An antibody against this site on primate DNA topoisomerase 2-binding protein 1 has to cover exposed aromatic rings while accommodating the polar and charged groups around them. The surface joins a helix, bearing both acidic and basic side chains, to a loop that displays a tyrosine and a tryptophan. All structures and outcomes here were computed, with each verdict drawn from a predicted interface and none from an experiment.

The target sequence was: GPLGSEAQSEKEEAPKPLHKVVVCVSKKLSKKQSELNGIAASLGADYRWSFDETVTHFIYQGRPNDTNREYKSVKERGVHIVSEHWLLDCAQECKHLPESLYPHTYNPK

The starting antibody Fv was: VH: QVQLQESGPGLVKPSETLSLTCSISGVFKSIQLLSWIRQSPGKGLEWIGYILSSGDTNYNPSLKSRLTISVDTSKNQFSLKITSVTAADTAVYYCASEPHKSTASLDYWGQGTPVTVSS VL: EIVLTQSPATLSVSPGGRASLSCRASQSIYNRLSWYQQKPGQAPRLVIYGASNRATDISPRFSGSRSGTDFNLTISRMQSGDFAVYFCQQFFNVPFTFGQGTKLEIK

Modelled complex:
């Protein structure tokens, strides 16, 4: 769940870590889409099940110079393209971690 | 504001196909996910599956082999088909949607349409 | 699949009283839980989303809370329109399951 949140409603005045973030999970990660959306939402983000102009962060895993059509289309829009591990680590740390540390080619191993 | 309305035959014979339509009035693009849900006496509420505006679907594994959910964006309509029905499919059927705001909930519901499976 | 267990099955409360309804998830679902009210002959109506946020036009007498995998719906100063069946639903993983319901009735 959202770290730093309390059961008492009046203690939740501080912005959550991913406030103003709108995530969209790539079709390549469709089996994880509902889980990743839920994790993002728990950190204060909105999500889109399908990519549109409101998306700020596209969750994707791929290769350098990837030829995937979805990826190439999204890359042209200039939004952040990050590994799912960006989101997972944001949840673990309860912080908005730098996107540049989690490129679409990121692999913790 | 969005309004949802289910329609279809109220009586379906065993082994035949249940076919329902959910009509959307208002701002169709305000919906990002539409679910079909059914409710029967004693079983409560059962999530059947969802469809996204892209046409992508996800189905309850308990029904997946008999289930088709589709969208016709030109008619602002979603459809549900369940093949090979039995008495266990007798229920009130609802369509319900999550709006573009990510609420993690089904904010808009149709009125529901009863379907009886009987010879 | 994620099981939501609601308790009690039936809760009797006097008008003006306070109700507390429980929903326990079989695994972590973060805050991805909603509560619905259903009156006879009607579709369910969203009351709480994201574990603790009131839906549009829902009285402040309704509040939701979460402790780990335990979720509660509290209704204070019960009015006649609050006596209904309440369902929880999780939106973390498909299938998006519902609890079996709690019937809230006049004592």
């Amino acid at each position: 769940g959202p770290l730093g949140s309390e059961a008492q409603s009046e203690k939740e005045e501080a912005p959550k870590p991913l406030h103003k973030v709108v995530v969209c999970v790539s079709k390549k990660l469709s089996k994880k889409q509902s889980e990743l959306n839920g994790i993002a939402a728990s950190l204060g983000a909105d999500y889109r099940w399908s990519f549109d102009e409101t998306v700020t962060h596209f969750i994707y895993q791929g290769r350098p110079n990837d030829t995937n059509r979805e990826y190439k289309s999204v890359k042209e829009r200039g939004v952040h393209i990050v590994s799912e591990h960006w989101l997972l680590d944001c949840a673990q740390e309860c912080k908005h971690l730098p996107e540049s540390l989690y490129p679409h080619t990121y692999n913790p191993k | 504001q969005v309004q949802l309305q289910e329609s279809g035959p109220g009586l379906v014979k065993p082994s035949e196909t249940l076919s329902l339509t959910c009509s959307i009035s208002g701002v169709f693009k305000s919906i990002q996910l539409l679910s079909w849900i059914r409710q029967s006496p004693g079983k409560g509420l059962e999530w059947i599956g969802y469809i996204l505006s892209s046409g992508d679907t996800n189905y309850n594994p308990s029904l997946k082999s008999r289930l088709t959910i589709s969208v016709d964006t030109s008619k602002n309509q979603f459809s549900l088909k369940i093949t090979s029905v039995t008495a266990a499919d007798t229920a009130v059927y609802y369509c319900a949607s999550e709006p573009h705001k990510s609420t993690a909930s089904l904010d808009y519901w149709g009125q529901g349409t009863p379907v009886t499976v009987s010879s | 699949e994620i099981v939501l267990t609601q308790s009690p099955a039936t809760l009797s409360v006097s008008p003006g009283g306070r109700a507390s309804l429980s929903c326990r998830a079989s695994q972590s679902i973060y805050n991805r839980l909603s509560w619905y009210q259903q009156k006879p002959g009607q579709a369910p109506r969203l009351v709480i989303y994201g574990a603790s946020n009131r839906a549009t036009d829902i009285s402040p007498r309704f509040s939701g809370s979460r402790s780990g995998t335990d979720f509660n719906l509290t209704i204070s100063r019960m009015q006649s329109g609050d006596f209904a069946v309440y369902f929880c639903q999780q939106f973390f993983n498909v299938p998006f399951t519902f609890g079996q319901g709690t019937k809230l009735e006049i004592k």

Heavy and light chain residues carry the prefixes H: and L:, and residues without a prefix belong to the target. Numbering is sequential along each chain and follows no antibody scheme. Each variant was built from and compared with the working design, the best one found up to that point.

The first variant combined L:F92->H and L:V94->Y in CDR-L3. L:F92 lay against E35 of the target helix and hydrogen-bonded to S34 through its backbone, while L:V94 had no consistent contact. Predicted affinity decreased sharply, and the starting design was kept. The variant could not be placed reliably on the target, so there were no new contacts to show which swap was responsible.

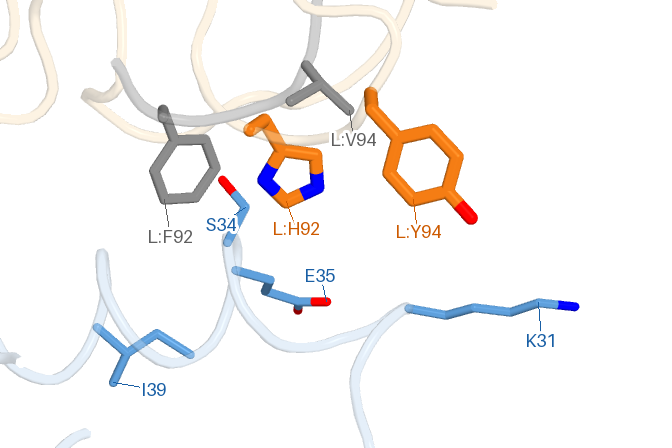
L:F92->H and L:V94->Y near target K31, S34, E35 and I39, with old side chains in gray, new ones in orange and target residues in blue. Only one of the repeated predictions is pictured each time, with dashes for its possible hydrogen bonds; the text follows the consensus of the predictions, so the two can differ.

Next came H:S53->D with L:Y30->F. The CDR-H2 serine only grazed S50, whereas the CDR-L1 tyrosine rested on I39 and S42. The pair was disfavored by the calculation. No dependable binding geometry emerged, leaving it unclear whether the added charge, the missing tyrosine hydroxyl or their combination mattered.

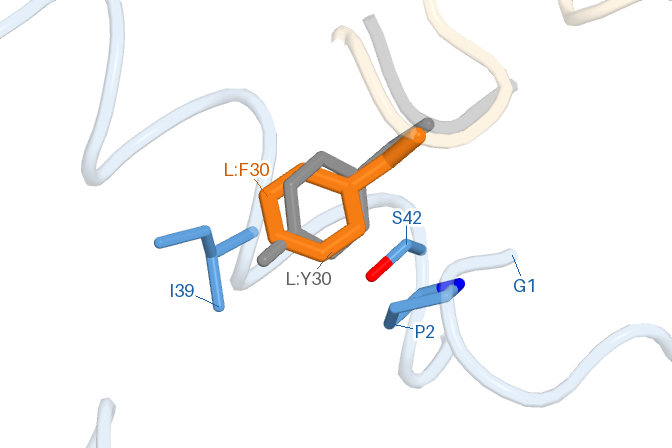
L:Y30->F with target G1, P2, I39 and S42.

Another variant introduced aromatic rings through H:S54->Y and H:E98->W. H:S54 had marginal contact with S50, and H:E98, in CDR-H3, hydrogen-bonded to Y47 and W49 while leaning on Y47. Predicted affinity was lower. The new tyrosine lay against K27 and S50 and the tryptophan against Y47 and W49, but the glutamate's hydrogen bonds were gone, as was a bond from H:H100 to R48. Extra packing probably failed to repay the lost polar contacts.

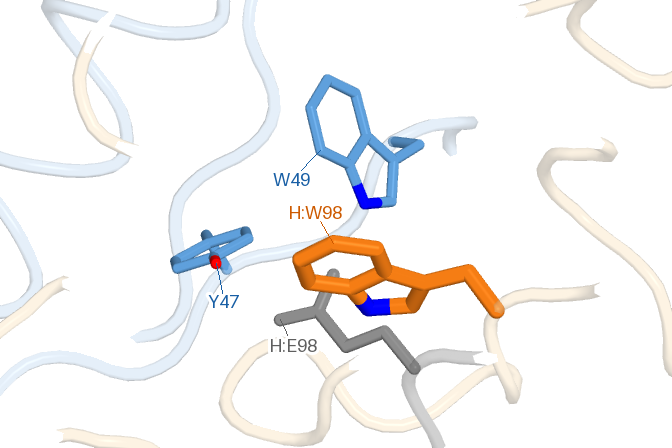
H:E98->W beside target Y47 and W49.

The single swap L:N93->R replaced a CDR-L3 asparagine that touched E35 and hydrogen-bonded to it. This was predicted to boost binding, and the variant became the working design. Arginine kept the packing and formed a salt bridge with E35. Pairing that acid with a full positive charge apparently outweighed the loss of some CDR-H3 contacts with D46, Y47 and R48.

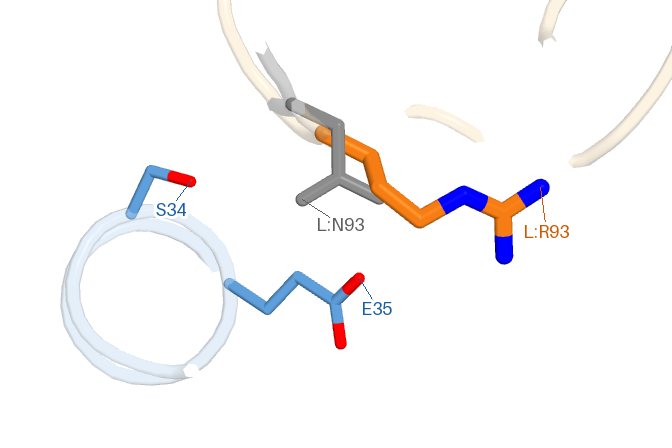
L:N93->R beside target S34 and E35.

On that background, L:F92->Y added a hydroxyl to a ring seated against E35 and I39, at a position whose backbone bonded to S34 and E35. The calculation strongly disfavored it. The complex was too uncertain to interpret, although one possibility is that this spot on the helix has little room for a longer, more polar ring.

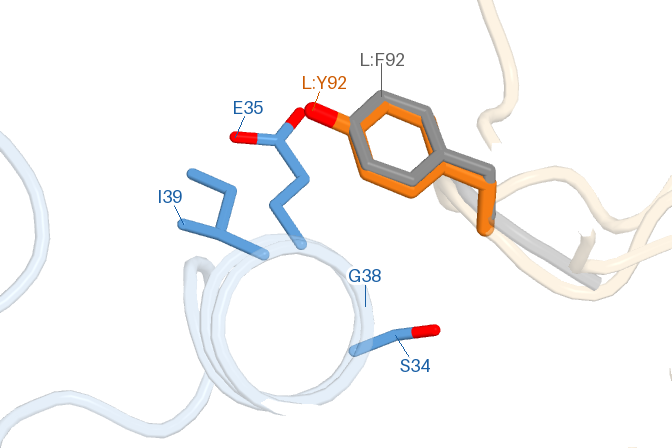
L:F92->Y among target S34, E35, G38 and I39.

H:Y50->L and L:Y30->A then replaced a ring on each chain. H:Y50, in CDR-H2, had contacted W49, and L:Y30 had covered I39 and S42. Predicted affinity was much lower, and the antibody found no convincing placement. Removing aromatic surface from both the target's loop and its helix was a plausible cause, but the swaps' shares could not be separated.

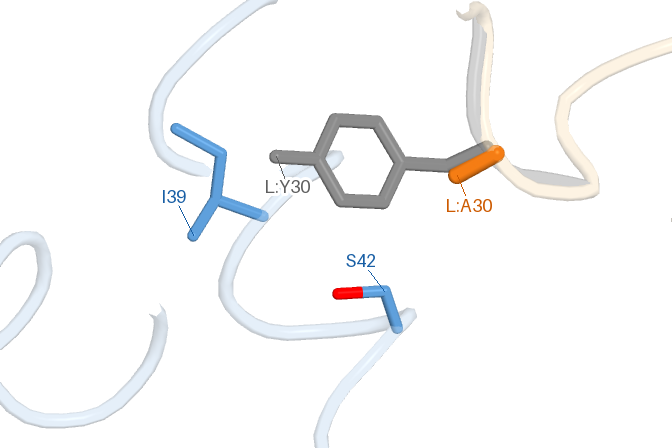
L:Y30->A near target I39 and S42, with the variant superimposed on the earlier design's pose.

H:D56->G removed a CDR-H2 side chain that only just reached K27. The swap was predicted to diminish binding greatly, and it yielded no trustworthy complex. So faint a contact did not explain so large an effect. The aspartate may have supplied longer-range attraction to the lysine, or glycine may have loosened the loop.

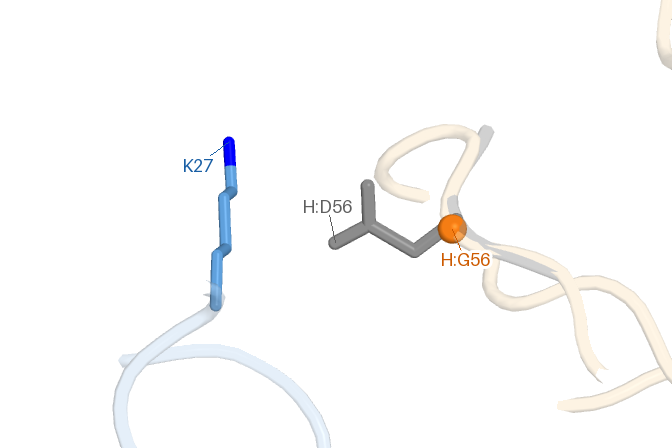
H:D56->G near target K27, with the variant overlaid on the earlier design's pose.

H:E98->R reversed the charge of the glutamate that hydrogen-bonded to Y47 and W49. Predicted affinity fell steeply. The antibody adopted a different pose, with the arginine bonding to the backbone of G78. A carboxylate can accept hydrogen bonds from both a tyrosine hydroxyl and a tryptophan NH, and the inability of arginine or tryptophan to do so likely mattered at this position.

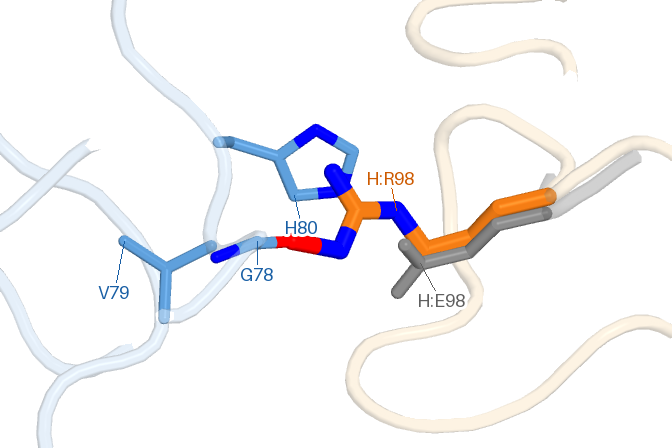
H:E98->R near target G78, V79 and H80, with the old binder superimposed on the new pose.

The following variant paired L:R32->K with L:V94->I. L:R32, in CDR-L1, lay over G38 and Y47 and hydrogen-bonded to the latter, while L:V94 brushed S34. This combination was heavily disfavored by the calculation. Lysine retained only the G38 contact, and isoleucine scarcely reached K31. New backbone bonds from H:A104 to Y47 and from L:F91 to S34 did not compensate, perhaps because the packing lost at Y47 went unreplaced.

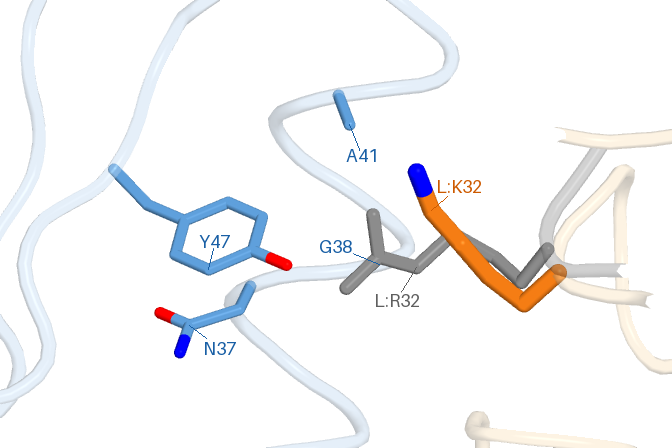
L:R32->K with target N37, G38, A41 and Y47.

H:A104->L and L:R32->V altered the same neighborhood from both chains. The CDR-H3 alanine hardly met Y47, whereas the arginine contacted G38 and both touched and bonded to Y47. Predicted affinity increased, and both swaps entered the working design. Valine stayed against G38, while leucine settled on N37 and Y47 and made a backbone hydrogen bond to Y47. H:E98 also regained its packing on that ring. Leucine may have taken over space vacated by arginine, though neither swap was tested alone.

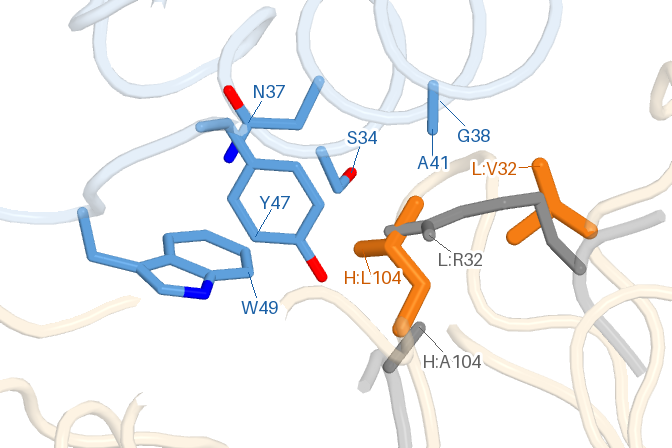
H:A104->L and L:R32->V among target S34, N37, G38, A41, Y47 and W49.

Elsewhere in CDR-H3, H:S102->G removed a side chain that sat against D46 and Y47 and bonded to the Y47 backbone. Predicted affinity was essentially unchanged, so the serine stayed. Glycine made a backbone hydrogen bond to D46, and H:H100 gained a bond to R48, suggesting an even exchange of polar contacts.

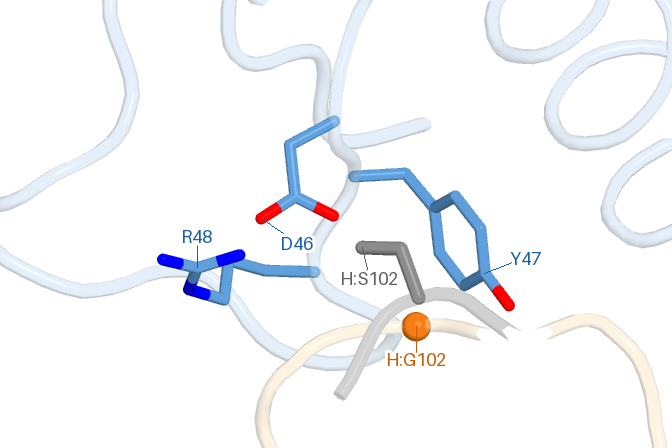
H:S102->G beside target D46, Y47 and R48.

H:S54->D placed an acid where serine had lightly touched S50. The calculation was indifferent, and the working design was unchanged. Aspartate nevertheless formed a salt bridge with K27 and a hydrogen bond to S50. The cost of stripping water from the charged groups may have cancelled what these contacts offered.

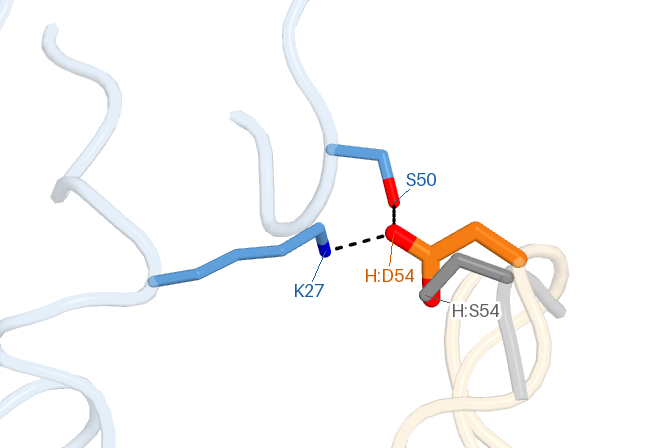
H:S54->D beside target K27 and S50.

H:S54->V was then combined with L:Y30->F, changing the serine near S50 and the tyrosine resting on I39. Predicted affinity stayed about level, and neither swap was kept. Valine lay against S50 and phenylalanine preserved the I39 contact. L:F91 gained a backbone bond to S34, while H:Y50 lost its packing on W49 and H:D56 lost a salt bridge it had formed with K27. In this setting, the L:Y30 hydroxyl appeared dispensable.

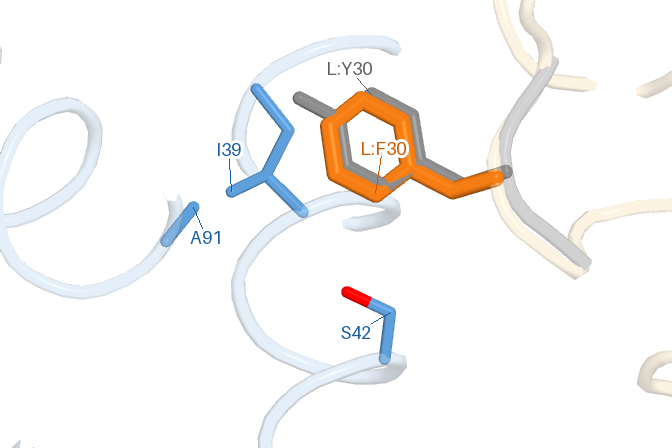
L:Y30->F with target I39, S42 and A91.

H:T103->P changed a CDR-H3 residue whose backbone hydrogen-bonded to Y47. It was neither favored nor disfavored by the calculation and was not carried forward. Proline traded that bond for packing on Y47, and H:E98 gained packing on W49. Meanwhile H:S102 lost its hold on Y47 and H:Y50 its contact with W49, so gains and losses seemed to balance.

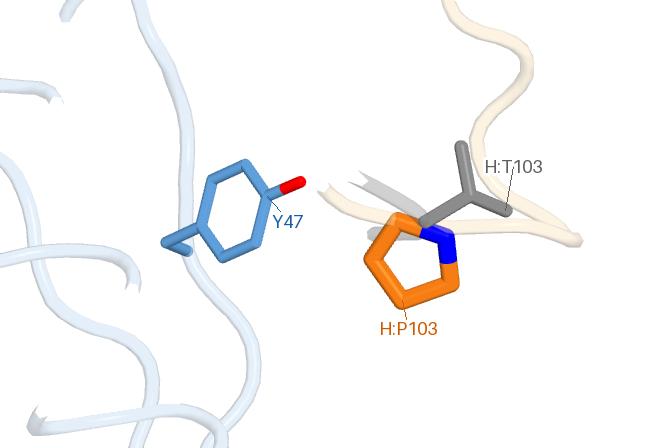
H:T103->P beside target Y47.

The next variant joined H:Y50->G to H:T103->M, replacing the ring against W49 and the threonine whose backbone bonded to Y47. Together they were predicted to diminish binding. Glycine made no lasting contact, and methionine merely skimmed Y47. Because the H:Y50 contact had vanished in neutral variants too, its loss alone was an incomplete explanation; the ring may also have supported neighboring antibody residues.

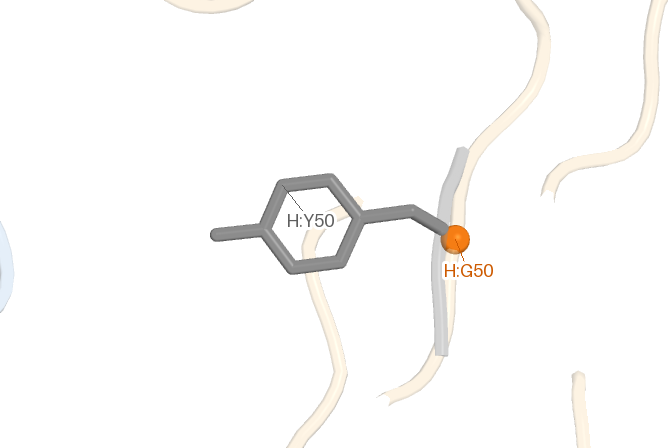
H:Y50->G with the old binder superimposed on the new pose and no target residue near enough to draw.

L:F96->R put a charge in place of a CDR-L3 ring that pressed against S34. Predicted affinity was far lower. Arginine hydrogen-bonded to S34, but the pose shifted. Although L:F91 gained a backbone bond to S34, L:F92 lost its own, and W49 lost its backbone bond with H:Q32 and its packing with H:Y50. The phenylalanine probably helped seat both chains on the target.

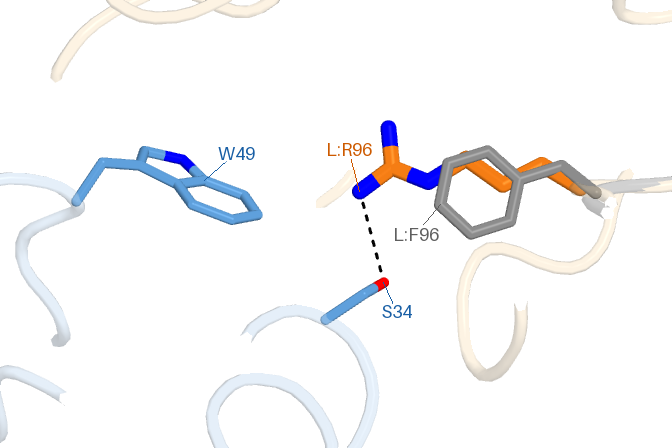
L:F96->R near target S34 and W49, with the old binder overlaid on the new pose.

In the same loop, L:F91->I exchanged a ring touching W49 for a branched aliphatic side chain. Predicted affinity hardly moved, and phenylalanine was retained. Isoleucine made only glancing contact with S34, which suggested that the heavy chain already covered W49 adequately.

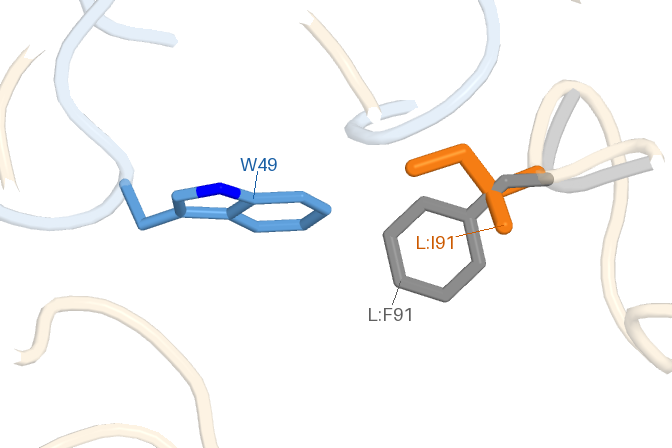
L:F91->I near target W49.

H:S54->D returned alongside L:V94->L. The old serine and valine made only faint contact, with S50 and S34 respectively. The pair was favored by the calculation and joined the working design. Aspartate again formed a salt bridge with K27 and bonded to S50, while leucine lay against K31. Since H:S54->D alone had been neutral on the same background, the gain pointed to leucine, acting alone or with the aspartate, perhaps by covering the lysine's hydrocarbon stem.

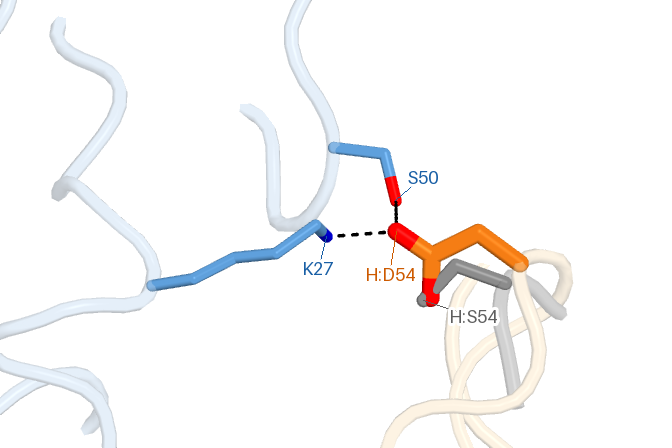
H:S54->D, from the paired variant, with target K27 and S50.

That variant was the best overall, carrying H:S54->D, H:A104->L, L:R32->V, L:N93->R and L:V94->L. Its predicted affinity was far higher than that of the starting antibody, and its interface was modelled with confidence.

The final sequence was: VH: QVQLQESGPGLVKPSETLSLTCSISGVFKSIQLLSWIRQSPGKGLEWIGYILSDGDTNYNPSLKSRLTISVDTSKNQFSLKITSVTAADTAVYYCASEPHKSTLSLDYWGQGTPVTVSS VL: EIVLTQSPATLSVSPGGRASLSCRASQSIYNVLSWYQQKPGQAPRLVIYGASNRATDISPRFSGSRSGTDFNLTISRMQSGDFAVYFCQQFFRLPFTFGQGTKLEIK

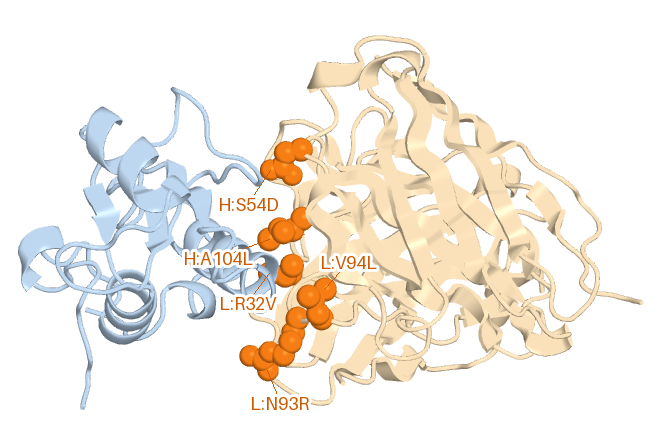
The whole final complex, with the target in pale blue, the binder in pale orange and side chains that differ from the start as orange spheres.

Taken together, the predictions favored a binder that surrounded target Y47 and W49 with hydrophobic side chains while satisfying their polar groups. That meant an acidic hydrogen-bond acceptor at H:E98, an aromatic ring at H:Y50, and further cover for W49 from H:Q32, H:L33 and H:L52. Around Y47 and G38, the preferred arrangement paired the larger aliphatic H:L104 with the compact L:V32.

Along the helix, the calculation favored nonpolar rings at L:F92 and L:F96, a positive charge at L:R93 opposite E35, and L:L94 against K31. A ring at L:Y30 covered I39, with or without its hydroxyl. Acids faced K27, where H:D56 appeared important and H:D54 gave no predicted gain by itself. H:S102, H:T103 and L:F91 each tolerated a single swap.

The predictions argued against replacing H:E98 or H:D56, adding a hydroxyl to L:F92, or putting a positive charge at L:F96. On the less certain evidence of paired swaps, they also discouraged removing the H:Y50 ring or withdrawing packing from Y47 without another side chain to supply it.